Scientist: The target is bacterial large ribosomal subunit protein uL24: MRIRSGDKVLVIAGKEKGKEGTVDRQLTKENRIVVEGVNFITRHVKPRPGVRQSGRIQQEAPIHISNVVLICNKCSKPMKPKIVFLETGARVRSCPKCQEVIDDAR

The starting nanobody, numbered sequentially along its chain, is: QVQLQESGGGLVQAGGSLRLSCTTSGFISGIEVVSWFRQAPGEEREFVGRIDTSDGSTRYADSVKGRFTISRDNAKNTFYLQMNSLKTEDTAVYYCAARLYGELPKYWGQGTQVTVSS

Modelled complex:
């Protein structure tokens, strides 16, 4: 998986094309992500015991990872990360444009 | 149920400061993230910033970084948005929202108007 919570992404397709945002969470099984402030929809939520808030609720709908690209946190350029293995065996992501590791070490 | 209520909005001159409050009630132990959004007339709702309740970490939209700060008062179940160096483009209805642990949807307050005059 190449996209994680906290990553900055650029939307490259669809009606949200050109918007940037920070990944809130990922839906790994669906290859989808939720990007803060992007792709709002309204959902109808039925009242039931234990329900937190019912009625018409706005939310960011998931976006398929194929419709976004990461923005490197080191050089701020859109890029497709490469997987690099550290000497410790740890798998990290790197930016092919600036060659920096983009994951928080440690 | 989770209920959120914003307060502290008003009229302020450019360069001024304002602190918004988001008071939470109901099933508050399940709140993982509290976010602030804003919406100007005729525009889409825009992300402003968020705070993670587990470790207090914050994130901000680029347009407000360095000017806005989110904080929390657990004793009052209240989240704050401190807005400094306000600009006319900060004029909007400000909303707080909660995302619960293990859930996708956000649960929203009613909004509070902030108007920044030149």
């Amino acid at each position: 998986m190449r996209i994680r919570s906290g990553d900055k992404v650029l939307v490259i397709a669809g009606k949200e094309k050109g918007k940037e945002g920070t990944v809130d969470r990922q839906l790994t099984k669906e290859n989808r992500i939720v990007v803060e402030g992007v792709n709002f929809i309204t959902r109808h939520v039925k009242p039931r015991p234990g329900v937190r808030q019912s009625g018409r609720i706005q939310q960011e709908a998931p976006i398929h990872i194929s419709n976004v690209v990461l923005i490197c946190n080191k050089c701020s350029k859109p890029m497709k990360p490469k997987i690099v293995f550290l000497e410790t065996g740890a798998r990290v992501r790197s930016c092919p444009k600036c060659q920096e590791v983009i994951d928080d070490a440690r | 149920q989770v209920q959120l209520q914003e307060s502290g909005g008003g009229l302020v001159q450019a360069g001024g400061s304002l602190r918004l409050s988001c008071t939470t009630s109901g099933f508050i132990s399940g709140i993982e993230v509290v976010s602030w959004f804003r919406q100007a007339p005729g525009e889409e709702r825009e992300f402003v910033g968020r705070i993670d309740t587990s470790d207090g970490s914050t994130r901000y939209a680029d347009s407000v970084k360095g000017r806005f700060t989110i904080s929390r008062d657990n004793a009052k179940n209240t989240f704050y948005l401190q807005m400094n160096s306000l600009k006319t483009e900060d004029t909007a209805v400000y909303y707080c929202a909660a995302r619960l642990y293990g859930e996708l949807p956000k649960y929203w307050g009613q909004g509070t108007q902030v108007t920044v005059s030149s």

Colleague: All the structures and outcomes here are computed predictions about the binding interface, not measurements.

Scientist: What does R99W, in the binder's CDR3, do?

Colleague: It is predicted to be strongly deleterious. R99 lies against target D24 and R25, forming a salt bridge with D24 despite the nearby positive charge of R25. With tryptophan, the nanobody cannot be placed reliably, so the lost salt bridge is only a plausible cause. The starting design remains our reference, the best so far.

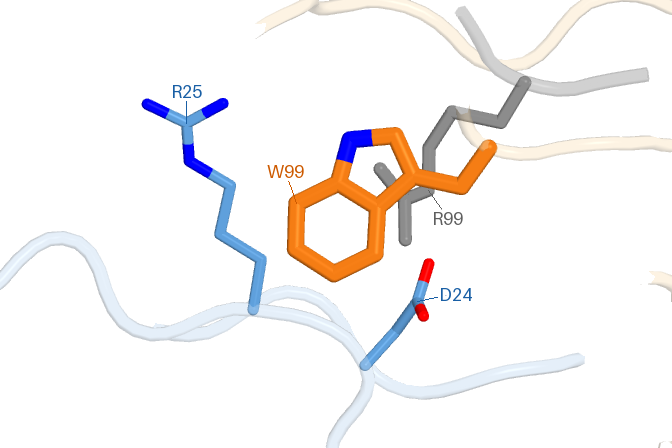
R99W beside target D24 and R25, with the old side chain in gray, the new one in orange and target residues in blue. In every panel, a dashed line is a polar contact in that particular model; the text goes by what most predictions agree on, which may be fewer bonds.

Scientist: And R50Y, in CDR2?

Colleague: That ranks far lower than the reference. Binder R50 forms salt bridges with target D24 and E36, and the variant has no dependable binding geometry. Neutral tyrosine probably cannot replace a positive group shared between those acids.

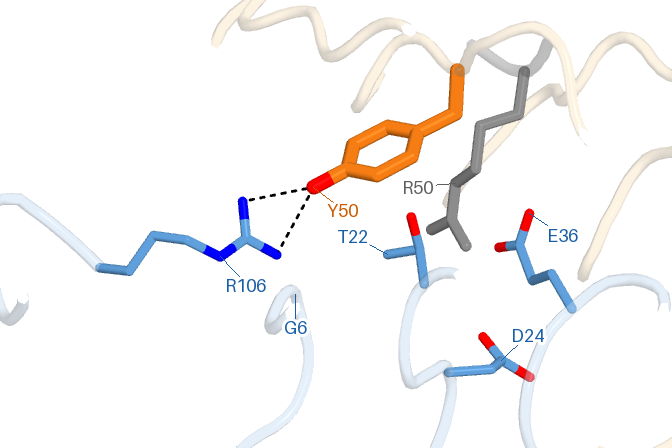
R50Y with target G6, T22, D24 and E36.

Scientist: What about R59I/R99Q/Y107Q, across CDR2 and CDR3?

Colleague: The modelled interaction gets much weaker. In the reference, binder R59 rests on target G6 and T22, R99 pairs with target D24, and Y107 lies against target R52 and Q53. The new contacts are uncertain. Losing R99 is a suspect, given the first step, but the three effects cannot be separated.

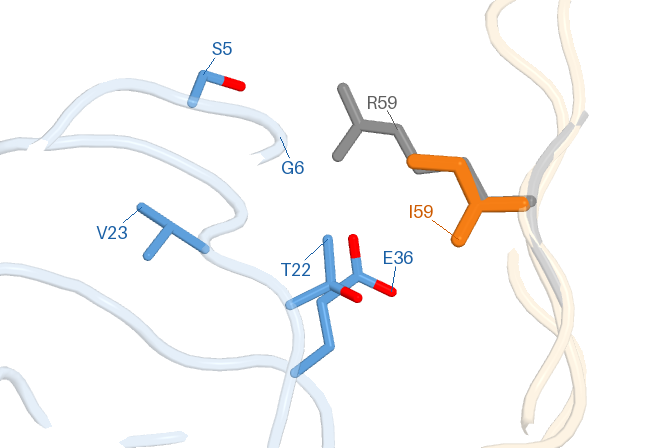
R59I, overlaid on the reference pose, with target G6, T22 and E36.

Scientist: How does L100D in CDR3 fare?

Colleague: It is predicted to diminish binding sharply. L100 only grazes target R52. An aspartate might seem a good partner for that arginine, yet no convincing complex emerges. So slight a contact does not explain so large a loss.

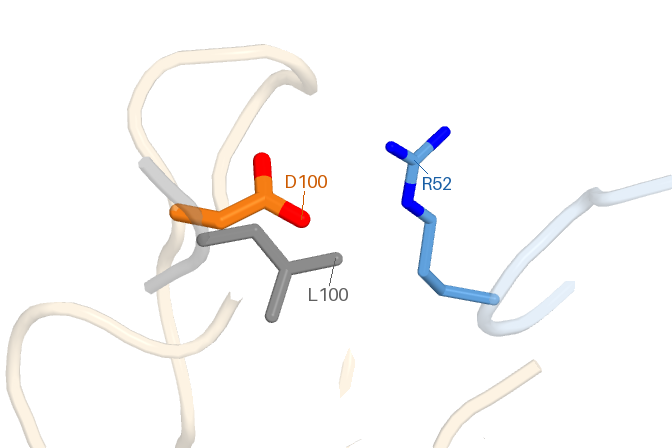
L100D, overlaid on the reference pose, near target R52.

Scientist: What happens with K106Y, in the same loop?

Colleague: It ranks much lower. Binder K106 makes a salt bridge with target E60, whereas the tyrosine variant has no trustworthy placement. The likely reading is that this acidic spot needs a positive partner, which an aromatic ring does not supply.

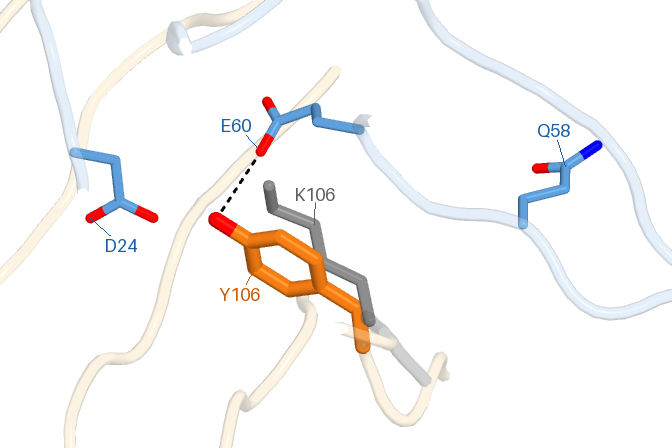
K106Y with target D24, Q58 and E60.

Scientist: And R50N/E103D/K106N?

Colleague: Together they are predicted to be highly deleterious, and the binding arrangement becomes uncertain. The asparagines remove the charges that pair with target D24, E36 and E60. E103D shortens a CDR3 residue that has a salt bridge to target R52 and a backbone hydrogen bond to target R25. Any of these changes could contribute.

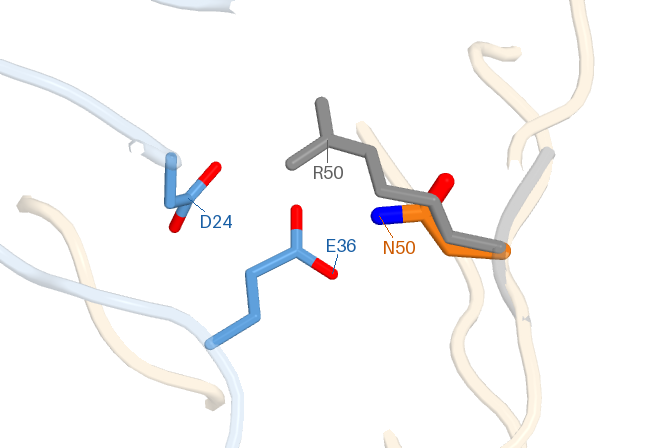
R50N, overlaid on the reference pose, with target D24 and E36.

Scientist: What does P105L do in CDR3?

Colleague: It is predicted to boost binding. Proline hardly reaches target Q59, while leucine packs against it, suggesting that the larger side chain makes better use of this surface. Elsewhere, binder K65 comes near the similarly charged target K8, but the design improves overall. The P105L variant becomes the reference.

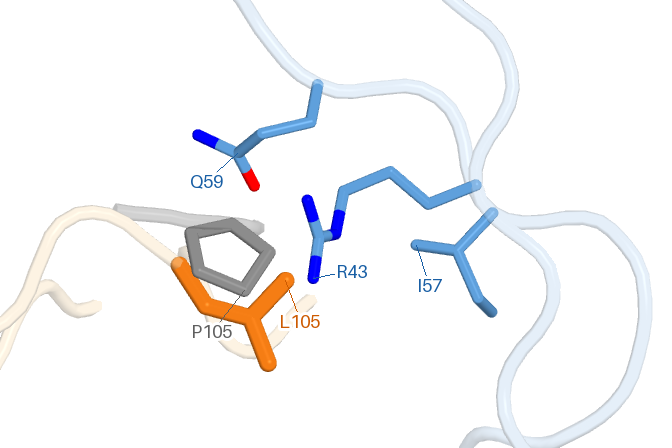
P105L with target R43, I57 and Q59.

Scientist: On that background, what about S35K/R99Y/L104E?

Colleague: The modelled interaction weakens greatly. S35, in CDR1, hydrogen-bonds to target E36, and L104, in CDR3, sits against target R25, L27 and V34. Both new charges look complementary to their neighbours, but the variant also gives up R99, and its position on the target is unresolved. This step cannot judge S35K or L104E individually.

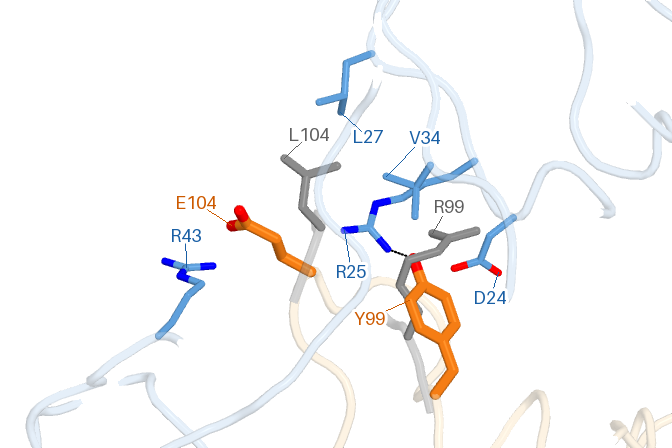
L104E and R99Y with target D24, R25, L27 and V34.

Scientist: How about G30S, in CDR1?

Colleague: It ranks higher and joins P105L in the reference. Neither glycine nor serine touches the target consistently, so the contacts do not explain the gain. Serine may restrict the loop's flexibility, though that is conjecture.

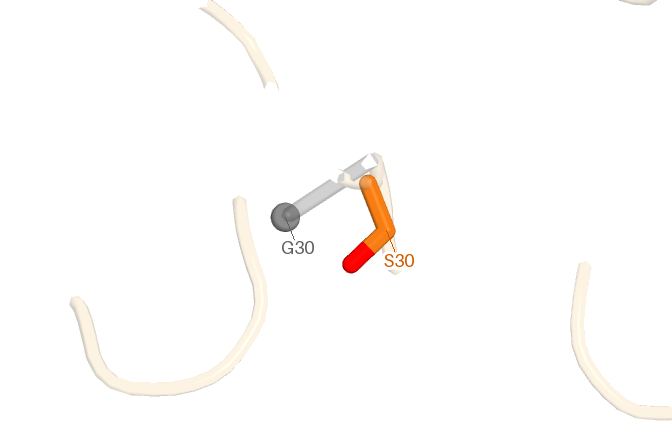
G30S, with no target residue close enough to be drawn.

Scientist: What does E103D do by itself?

Colleague: It is predicted to diminish binding substantially. Aspartate keeps the backbone hydrogen bond to target R25 but loses the salt bridge to target R52. That arginine also loses its packing with binder Y107 and touches binder Q3 instead. Since the charge is unchanged, glutamate's extra methylene probably provides necessary reach.

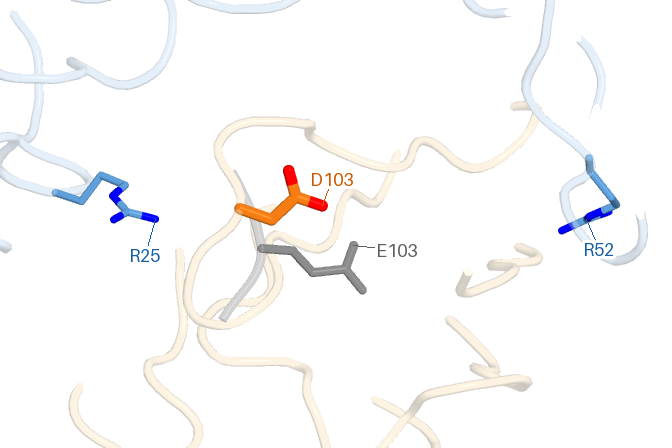
E103D with target R25 and R52.

Scientist: And R59Q/L105T/Y107L?

Colleague: The combination is predicted to be beneficial, and all three mutations enter the reference. Binder R59 has a hydrogen bond to the backbone of target G6 and packs against target T22, whereas glutamine rests against both. Threonine at 105 keeps the contact with the target's own Q59, and leucine at 107 keeps those with target R52 and Q53. Binder R50 gains contact with target T22, while binder K106 loses a backbone hydrogen bond to target Q59. Smaller side chains appear sufficient for these surfaces, but no single mutation can take the credit.

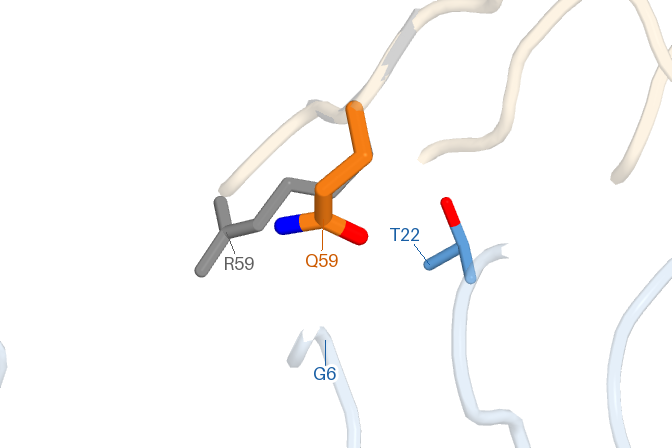
R59Q with target G6 and T22.

Scientist: How does R99W behave in this reference?

Colleague: It again ranks far lower, this time with contacts to inspect. Tryptophan hydrogen-bonds to target D24 and lies against D24, R25 and V34, but the salt bridge is gone. Target R25 gains a salt bridge with binder E32 and a backbone hydrogen bond with binder L100. In the framework, F47 loses contact with target T22, and D62 parts from both its partner, target K8, and the like-charged target E20. The added contacts apparently cannot make up for the lost charge pairs.

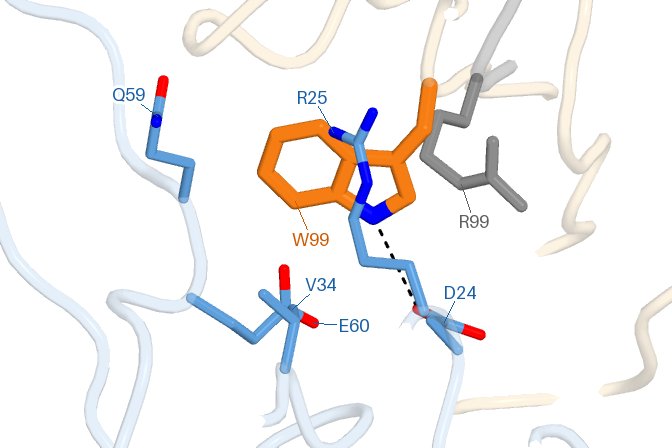
R99W with target D24, R25 and V34.

Scientist: What about R99N/K106H/L107T, all in CDR3?

Colleague: Predicted binding drops steeply, with no reliable placement for the variant. In the reference, R99 pairs with target D24, K106 now pairs with target E36 as well as E60, and L107 covers target R52 and Q53. Asparagine is neutral and histidine mostly so, making lost charge a likely cause, although threonine could also matter.

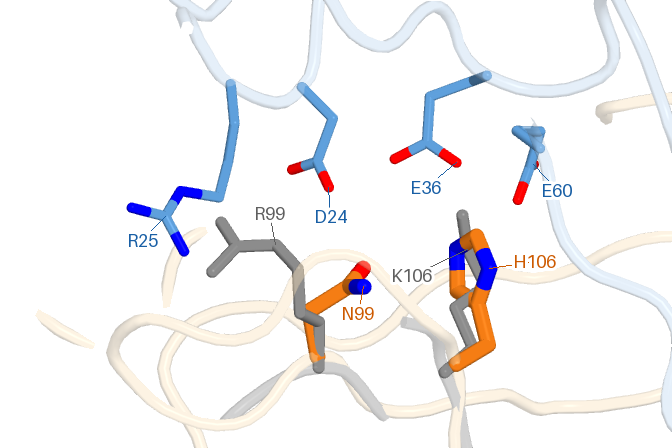
R99N and K106H, overlaid on the reference pose, with target D24, R25, E36 and E60.

Scientist: And L104D?

Colleague: It is predicted to be neutral, so the reference keeps leucine. Packing against target R25 and L27 gives way to a salt bridge and a backbone hydrogen bond with R25. Binder E103 loses its own backbone bond to that arginine, and binder W108 gains contact with target Q58. The gains and losses seem to cancel.

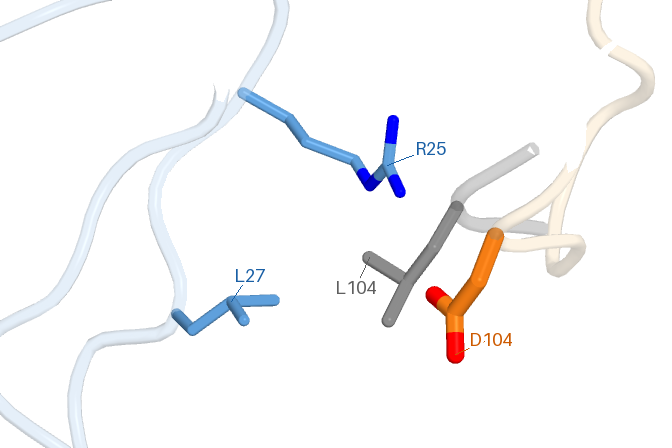
L104D with target R25 and L27.

Scientist: What does R99K do?

Colleague: The modelled interaction becomes far weaker. Lysine still touches target D24, but has neither the salt bridge nor the packing against target R25. Further away, the binder loses the contacts of F47 with target T22, Q59 with target G6, and D62 with target K8, while its E44 approaches the like-charged target E16. Binder Q59 does gain a hydrogen bond to target T22, and W108 meets target Q58. Positive charge alone seems insufficient at 99, where arginine's reach and flat guanidinium group probably matter too.

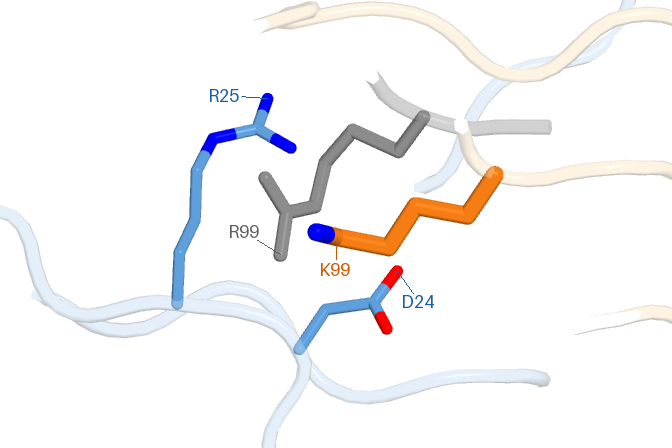
R99K with target D24 and R25.

Scientist: And K106N on its own?

Colleague: It is predicted to be severely deleterious. Lysine bridges target E36 and E60, and with asparagine the complex is too uncertain to read. As with tyrosine and the histidine-containing variant, the result suggests that these acids need a positive side chain long enough to reach them.

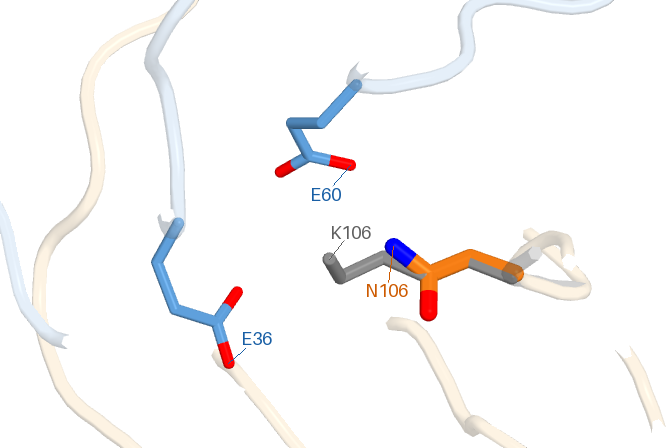
K106N, overlaid on the reference pose, with target E36 and E60.

Scientist: Which design is best overall?

Colleague: The one carrying G30S/R59Q/P105T/Y107L ranks far higher than the start and has a confidently predicted interface. Its sequence is: QVQLQESGGGLVQAGGSLRLSCTTSGFISSIEVVSWFRQAPGEEREFVGRIDTSDGSTQYADSVKGRFTISRDNAKNTFYLQMNSLKTEDTAVYYCAARLYGELTKLWGQGTQVTVSS

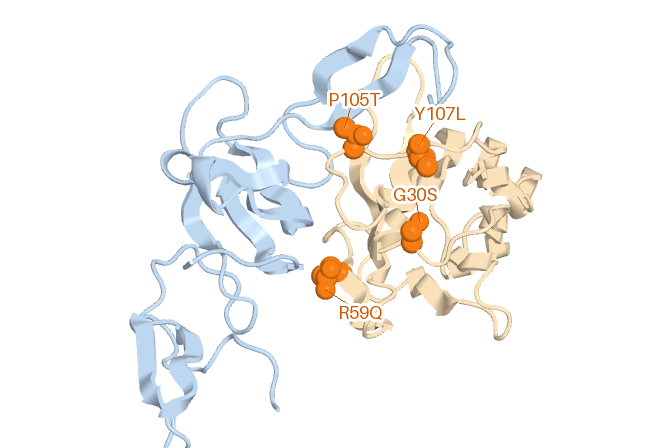
The whole final complex, with the target in pale blue, the binder in pale orange and the side chains of G30S/R59Q/P105T/Y107L as orange spheres.

Scientist: So what does this target want from a binder?

Colleague: The predictions favor long, positive side chains facing its acidic residues: arginine at binder position 50 for target D24 and E36, arginine at 99 for target D24, and lysine at 106 for target E36 and E60. They also favor glutamate at 103, reaching target R52.

The modelled framework contributes too. Binder F37, R45 and W108 gather around target F40, F47 covers target T22 and E36, and E44 and D62 pair with target K19 and K8 respectively, though no step tests these positions.

There is more latitude elsewhere in the binder. Position 105 suits leucine or threonine against target Q59, and 104 accepts leucine or aspartate beside target R25. Glutamine at 59 and leucine at 107 are favored as a set with T105, and serine at 30 helps without a steady contact.

The predictions argue against removing the positive charges at 50, 99 and 106, or putting aspartate at 100. They also disfavor the conservative swaps R99K and E103D, which suggests that these salt bridges depend on side-chain length and shape as well as charge.